# Designing a nanobody against an XRE-family helix-turn-helix domain

The target is the helix-turn-helix domain of an XRE-family DNA-binding transcriptional regulator from Tissierellia.

Target sequence: MEKIKLGQTIKKYRIKKGITIRELSQTTSISTGFIGDIEANRSRPSYENLVKLVQALDIPIEDIFTTNK

Starting nanobody, numbered sequentially along the chain: EVQLVESGGGVVQPGRSLRLSCAASGFTISDDAMHWVRQAPGKGLEWIGNIDDGGTTYYNPSLKSLVTISRDDSTNTLYLQMNSLRAEDTAIYYCARLAPSPDPSDGSYELSWGKGTLVTVSS

The predicted pose of the binder on its target:
Amino acid sequence: MEKIKLGQTIKKYRIKKGITIRELSQTTSISTGFIGDIEANRSRPSYENLVKLVQALDIPIEDIFTTNK
Amino acid sequence: EVQLVESGGGVVQPGRSLRLSCAASGFTISDDAMHWVRQAPGKGLEWIGNIDDGGTTYYNPSLKSLVTISRDDSTNTLYLQMNSLRAEDTAIYYCARLAPSPDPSDGSYELSWGKGTLVTVSS
Repeated sequence: MEKIKLGQTIKKYRIKKGITIRELSQTTSISTGFIGDIEANRSRPSYENLVKLVQALDIPIEDIFTTNK
Repeated sequence: EVQLVESGGGVVQPGRSLRLSCAASGFTISDDAMHWVRQAPGKGLEWIGNIDDGGTTYYNPSLKSLVTISRDDSTNTLYLQMNSLRAEDTAIYYCARLAPSPDPSDGSYELSWGKGTLVTVSS
């Protein structure tokens, strides 16, 4: 078992896509405050919100499984 | 202790079907998102798909016509049905559990892996 934090991965792909937290909020319907908290590892998304983020940012889902960050 | 044990791998001919099993212990399989991931020789991990706690399945678009994920809550077992197997499907197949950490203070997930089961597609 390993603990993983998703915030850095989510932020990396948001910046790579060139969009703001507000733009991501509009696409996913997740509040800007909660996205900020997720990216800072202060909060973790529900599985439903994780799916929305992965889809909106085109995150290769394998990156969630391959890193000990 | 969470344990995941895959089984059902082996050598199969191209065009055949195969069902893999993942026996789970230490947690209730229907409480968490459960995933199948594979790794072909010399390649990185490839996500196959998952089944969430509500029973909804999501698939890698490149594989979705070839695979079906299901679970049996009474036996605490996850399944992967694979059809029309090809040589490129040769890989170690892993089940994985991705669940929120019970400690809310660190904002993390727990990731548990099985040891994998080898599927070799060869004529």

The site on the target spans an N-terminal stretch (Met1 to Leu6), a loop (Asn41 to Ser46) and a helical surface including Tyr47, Leu50, Ile64 and Phe65. The nanobody meets it mainly through CDR3 and framework residues.

All structures and outcomes here are computed predictions, with no binding measurements behind them. Each variant is made from, and compared with, the best design so far, called the baseline. Mutations lie in the binder's CDR3 unless noted.

## Variant 1

Q: What does p.Leu98Thr do?

A: It ranks lower. Leu98 rests against target Ile4, whereas the threonine variant cannot be placed reliably. A short, polar side chain probably suits this hydrophobic spot poorly.

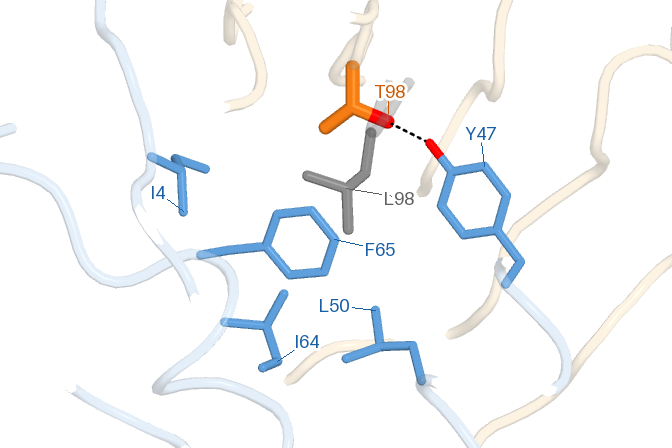
The p.Leu98Thr site near target Ile4 and Phe65, with the old side chain gray, the new one orange and target residues blue. Each close-up shows one of several predicted models, with close polar atoms joined by dashes; the description keeps to bonds found in a majority of the models.

## Variant 2

Q: How does p.Gly107Pro fare?

A: Predicted binding is stronger, and this becomes the baseline. Glycine only grazes the target loop, while proline sits against target Asn41 and Ser43. Its ring may both add contact surface and stiffen CDR3.

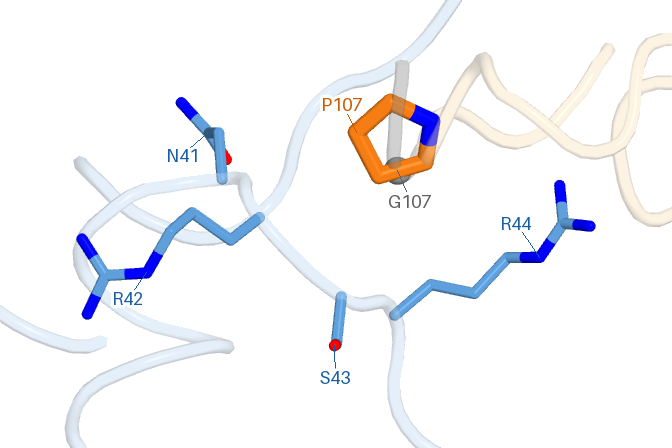
Mutation p.Gly107Pro beside target Asn41 to Arg44.

## Variant 3

Q: What follows from p.Leu98Phe+p.Ser108Asp?

A: Predicted affinity rises, and both mutations are kept. Position 98 trades a backbone hydrogen bond to target Tyr47 for packing against target Ile4, Tyr47, Leu50, Ile64 and Phe65. Ser108 simply touches target Lys5; aspartate forms a salt bridge with it and also reaches target Lys3, Ile4 and Arg44. Hydrophobic filling and charge pairing could each help, but this variant cannot separate them.

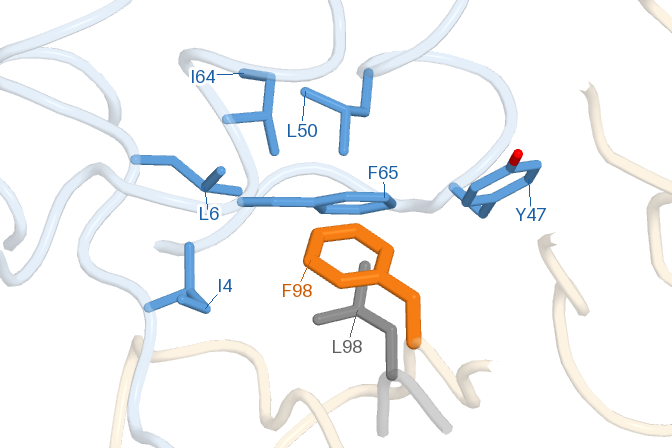
Mutation p.Leu98Phe among target Ile4, Tyr47, Leu50, Ile64 and Phe65.

## Variant 4

Q: What is the effect of p.Tyr109Trp?

A: The predicted effect is negative. Tryptophan keeps the backbone pairing with target Ile4, but loses tyrosine's contact with target Arg44 and its hydrogen bonds to the backbone of target Pro45 and Tyr47. The hydroxyl seems more useful than a larger ring.

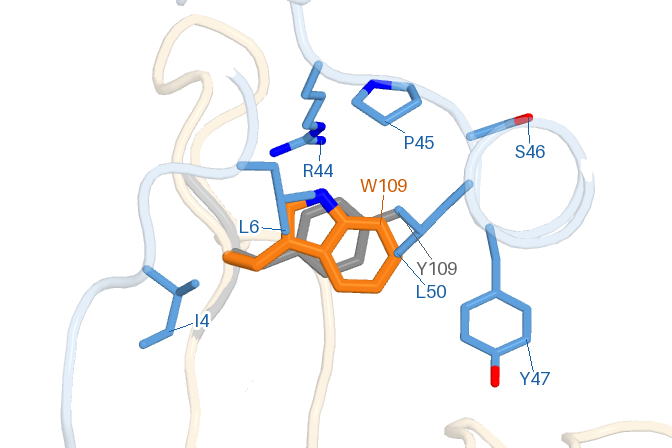
Mutation p.Tyr109Trp with target Ile4, Arg44, Pro45 and Tyr47.

## Variant 5

Q: Where does p.Ser101Gly rank?

A: It ranks higher and becomes the baseline. Both residues make a backbone hydrogen bond to target Arg44, so the contacts do not explain the gain. Glycine may let the loop bend more comfortably.

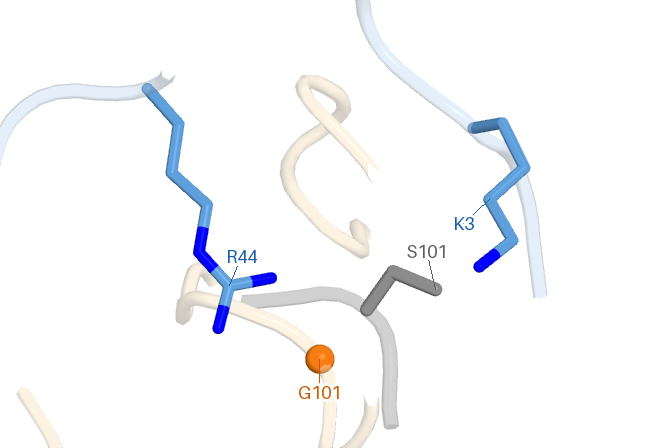
Mutation p.Ser101Gly near target Lys3 and Arg44.

## Variant 6

Q: What happens with p.Asp103Trp?

A: Predicted binding is weaker. The backbone hydrogen bond to target Arg44 survives, although binder Asp108 loses contact with target Ile4. The cause is unclear; a large hydrophobic ring may be poorly suited to a position with little to pack against.

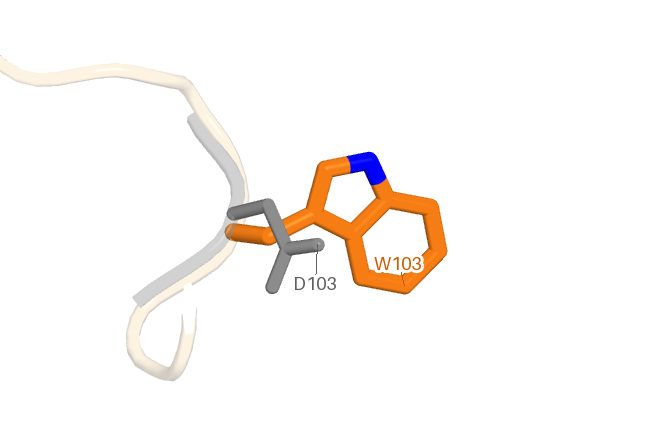
Mutation p.Asp103Trp, with no target residue close enough to draw.

## Variant 7

Q: How does p.Glu110Met compare with the baseline?

A: Predicted affinity falls sharply. Glutamate touches target Met1 and forms a salt bridge with target Lys3. Methionine lies along target Met1, Glu2 and Lys3 but cannot pair charges, and binder Tyr109 loses some packing. The negative charge appears important here.

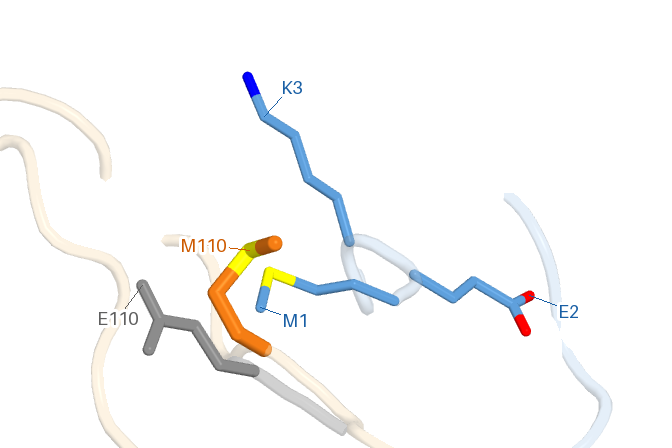
Mutation p.Glu110Met alongside target Met1, Glu2 and Lys3.

## Variant 8

Q: What does the reversion p.Pro107Gly do?

A: By the model, this variant is less likely to bind. Proline's contacts with target Asn41 and Ser43 vanish, and binder Pro100, Asp103 and Asp106 lose their hold on target Arg44. This supports the idea that proline organizes the surrounding loop.

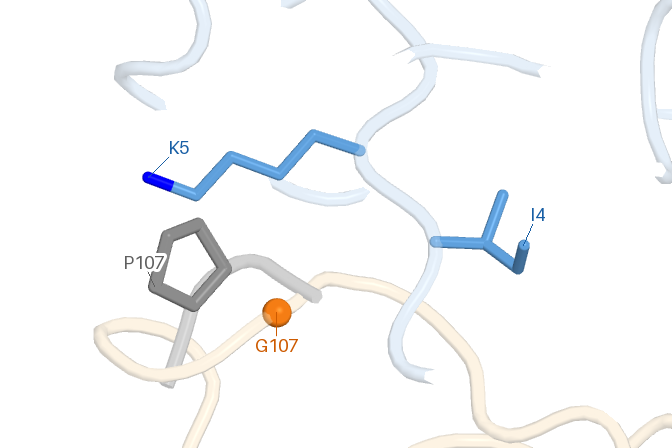
Mutation p.Pro107Gly near target Ile4 and Lys5, with the old binder laid onto the new pose.

## Variant 9

Q: What comes of p.Pro104Trp?

A: It ranks far lower. Pro104 only brushes target Arg44, yet replacing it leaves no dependable model of the complex. Contacts explain little here: proline may shape the loop, or tryptophan may not fit.

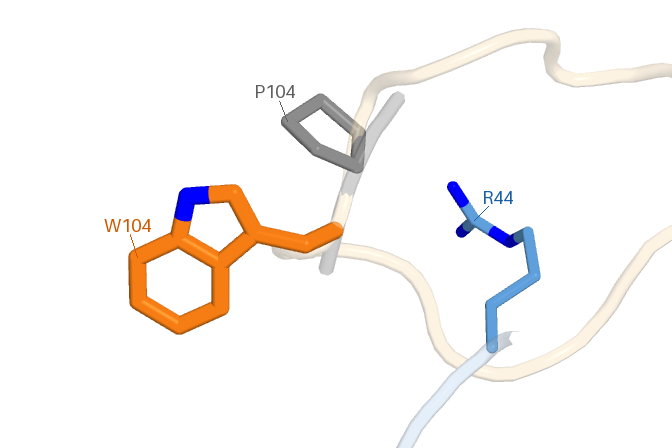
Mutation p.Pro104Trp near target Arg44.

## Variant 10

Q: How does p.Phe98Gln+p.Pro107Glu fare?

A: The predicted effect is strongly negative, and the binder's placement becomes uncertain. Polar side chains replace both the ring nestled among target Ile4, Leu50, Ile64 and Phe65 and the proline against target Asn41 and Ser43. Either change could be responsible.

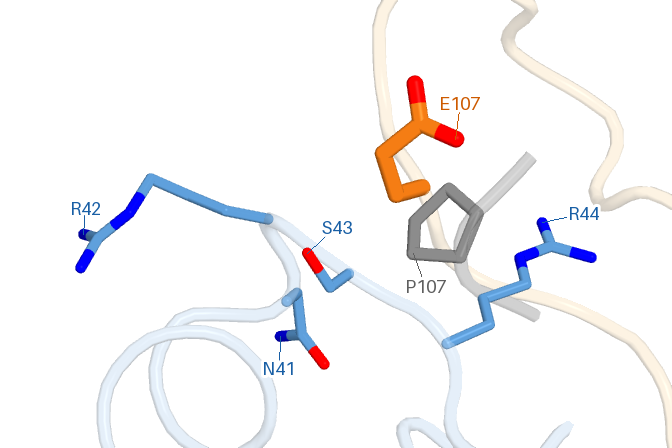
Mutation p.Pro107Glu beside target Asn41 to Arg44.

## Variant 11

Q: What is predicted for p.Pro107Gly+p.Asp108Ser?

A: Predicted binding is much weaker. Both new residues merely skim the target. Proline's packing is gone, as are the salt bridges from binder Asp108 to target Lys5 and binder Glu110 to target Lys3. Because p.Pro107Gly alone costs less, Asp108 probably makes its own contribution.

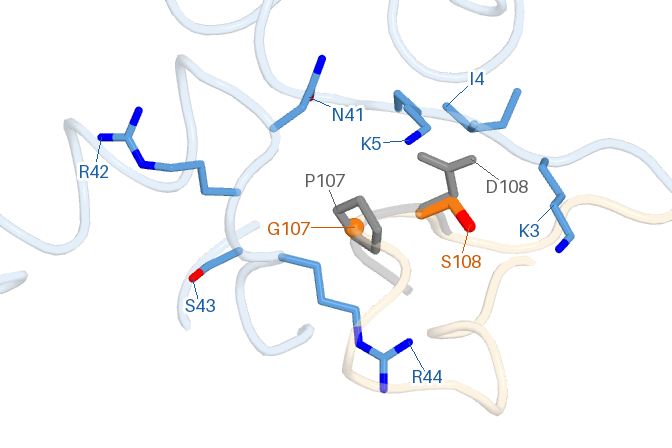
Mutations p.Pro107Gly+p.Asp108Ser with target Lys3, Lys5, Asn41 and Ser43.

## Variant 12

Q: Where does p.Pro107His+p.Asp108Gln rank?

A: It ranks lower. Histidine keeps contact with target Ser43 and exchanges target Asn41 for Arg42, hydrogen-bonding to its backbone. Glutamine touches target Lys3 and Lys5 without aspartate's salt bridge, and binder Asp103 and Asp106 lose their bonds to target Arg44. The new contacts apparently fail to offset these losses.

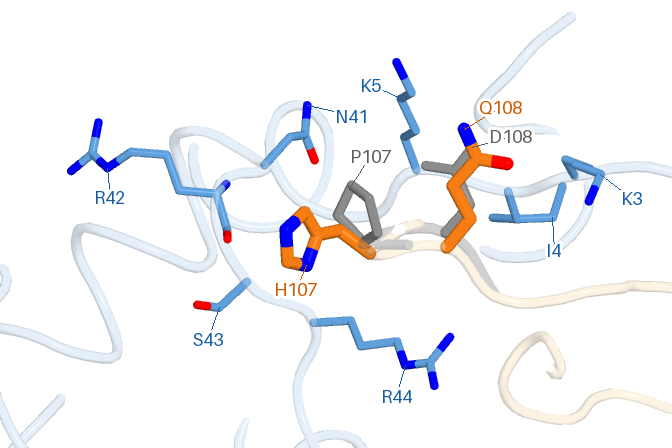
Mutations p.Pro107His+p.Asp108Gln with target Lys3, Lys5, Arg42 and Ser43.

## Variant 13

Q: What does p.Ala33Tyr+p.Leu111Tyr do?

A: The model makes this variant far less likely to bind and finds no trustworthy arrangement for it. In the baseline, Ala33 in CDR1 touches target Tyr47, while Leu111 pairs backbones with target Glu2 and lies against target Ile4 and Phe65. Tyrosine may be too bulky at either position.

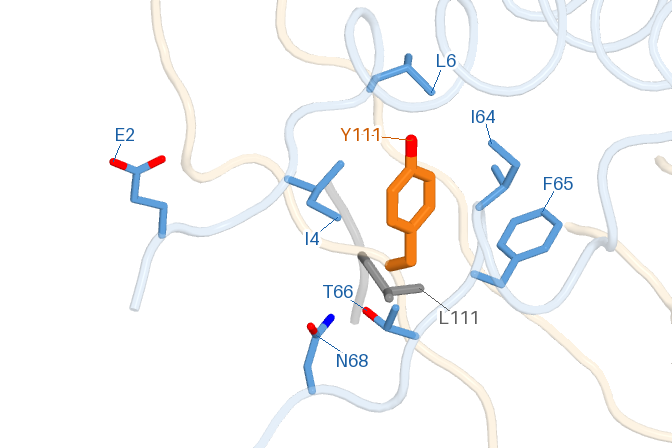
Mutation p.Leu111Tyr among target Glu2, Ile4 and Phe65.

## Variant 14

Q: What follows from p.Asp106Leu+p.Pro107Trp?

A: Predicted affinity falls steeply. Tryptophan covers more of the target loop than proline, from Asn41 to Arg44. Leucine gains a backbone hydrogen bond to target Lys5 but gives up the salt bridge to target Lys3, and binder positions 101, 103 and 106 lose their bonds to target Arg44. Lost charge, altered loop shape or both may be the cause.

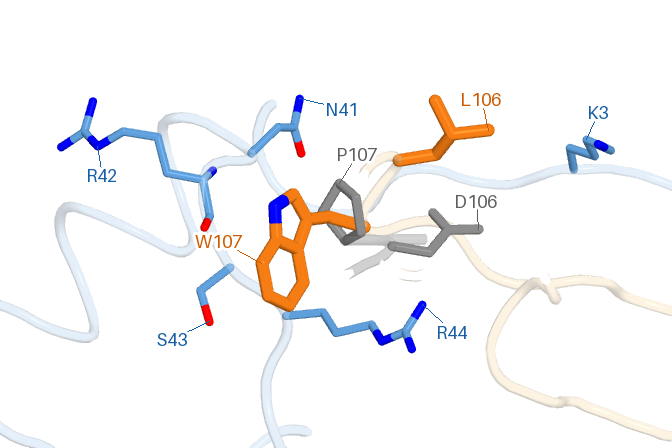
Mutations p.Asp106Leu+p.Pro107Trp with target Lys3 and Asn41 to Arg44.

## Variant 15

Q: How does p.Pro104Asp+p.Tyr109Leu compare?

A: It ranks far lower, with no reliable docked structure. Leucine cannot reproduce tyrosine's hydrogen bonds to the backbone of target Pro45 and Tyr47, and the proline near target Arg44 is gone. Other substitutions at each position also rank lower, so both may contribute.

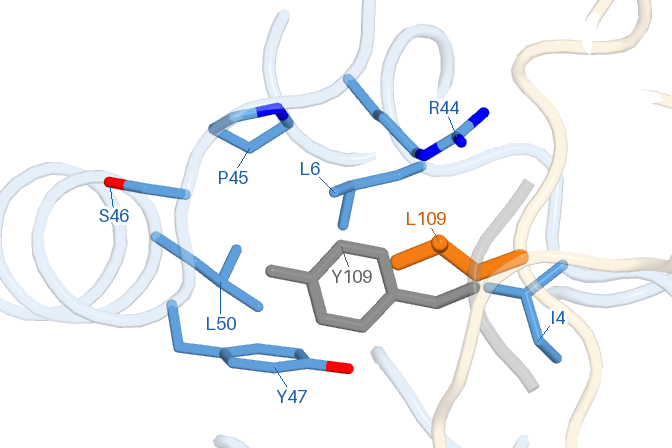
Mutation p.Tyr109Leu with target Leu6, Pro45, Tyr47 and Leu50.

## Variant 16

Q: What happens with p.Gly101Asp?

A: Predicted binding is weaker. Aspartate keeps the backbone bond to target Arg44 and adds a salt bridge to target Lys3. However, binder Asp103 loses its bond to target Arg44, and binder Tyr109 loses packing against target Tyr47 and Leu50. Since glycine also outranks serine, a side chain here may disturb the loop.

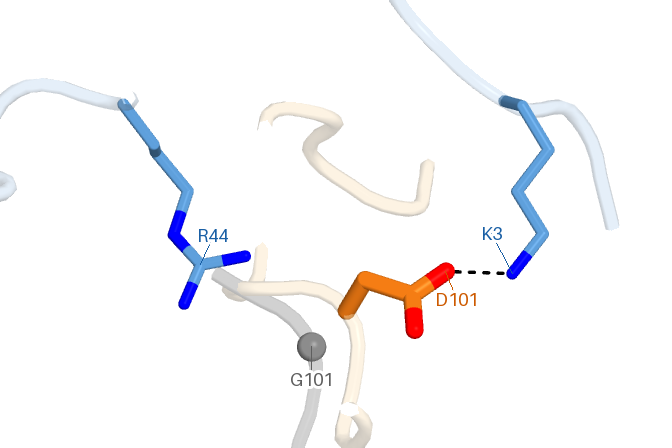
Mutation p.Gly101Asp near target Lys3 and Arg44.

## The resulting design

Variant 5 is the best overall, carrying p.Leu98Phe+p.Ser101Gly+p.Gly107Pro+p.Ser108Asp. It ranks far higher than the start, and its interface is predicted with confidence.

Final sequence: EVQLVESGGGVVQPGRSLRLSCAASGFTISDDAMHWVRQAPGKGLEWIGNIDDGGTTYYNPSLKSLVTISRDDSTNTLYLQMNSLRAEDTAIYYCARFAPGPDPSDPDYELSWGKGTLVTVSS

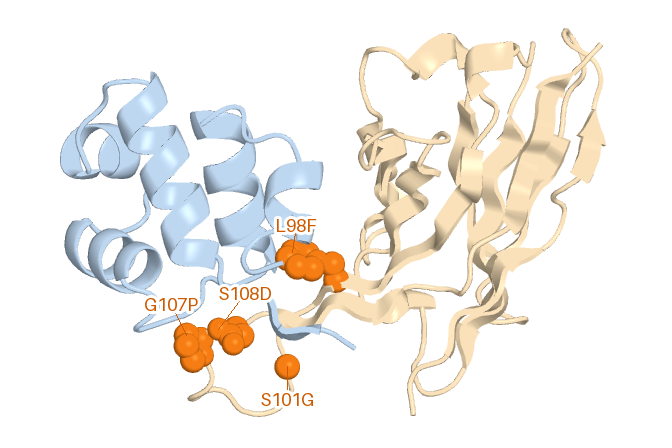
The whole final complex, with the target pale blue, the binder pale orange and side chains that differ from the start as orange spheres.

## What this target wants

The predictions favor hydrophobic cover for target Ile4, Leu50, Ile64 and Phe65, supplied by binder Phe98 and Leu111, although the move to phenylalanine is never tested alone. Binder His35, Val37, Trp47 and Trp113 extend the contact with the helical surface and are never varied. At binder position 109, they favor tyrosine, which combines packing with hydrogen bonds to the target backbone.

They also favor acidic residues at binder positions 106, 108 and 110, facing target Lys3 and Lys5, with the clearest evidence for Glu110. Binder Gly101, Pro104 and Pro107 appear to shape CDR3 so that its backbone can engage target Arg44.

The modelled results argue against polar residues at binder position 98, tryptophan at 103, 104 or 109, tyrosines at 33 and 111 together, and neutralizing the acidic positions. Even a new salt bridge or broader contact can rank lower when existing loop contacts are lost alongside it.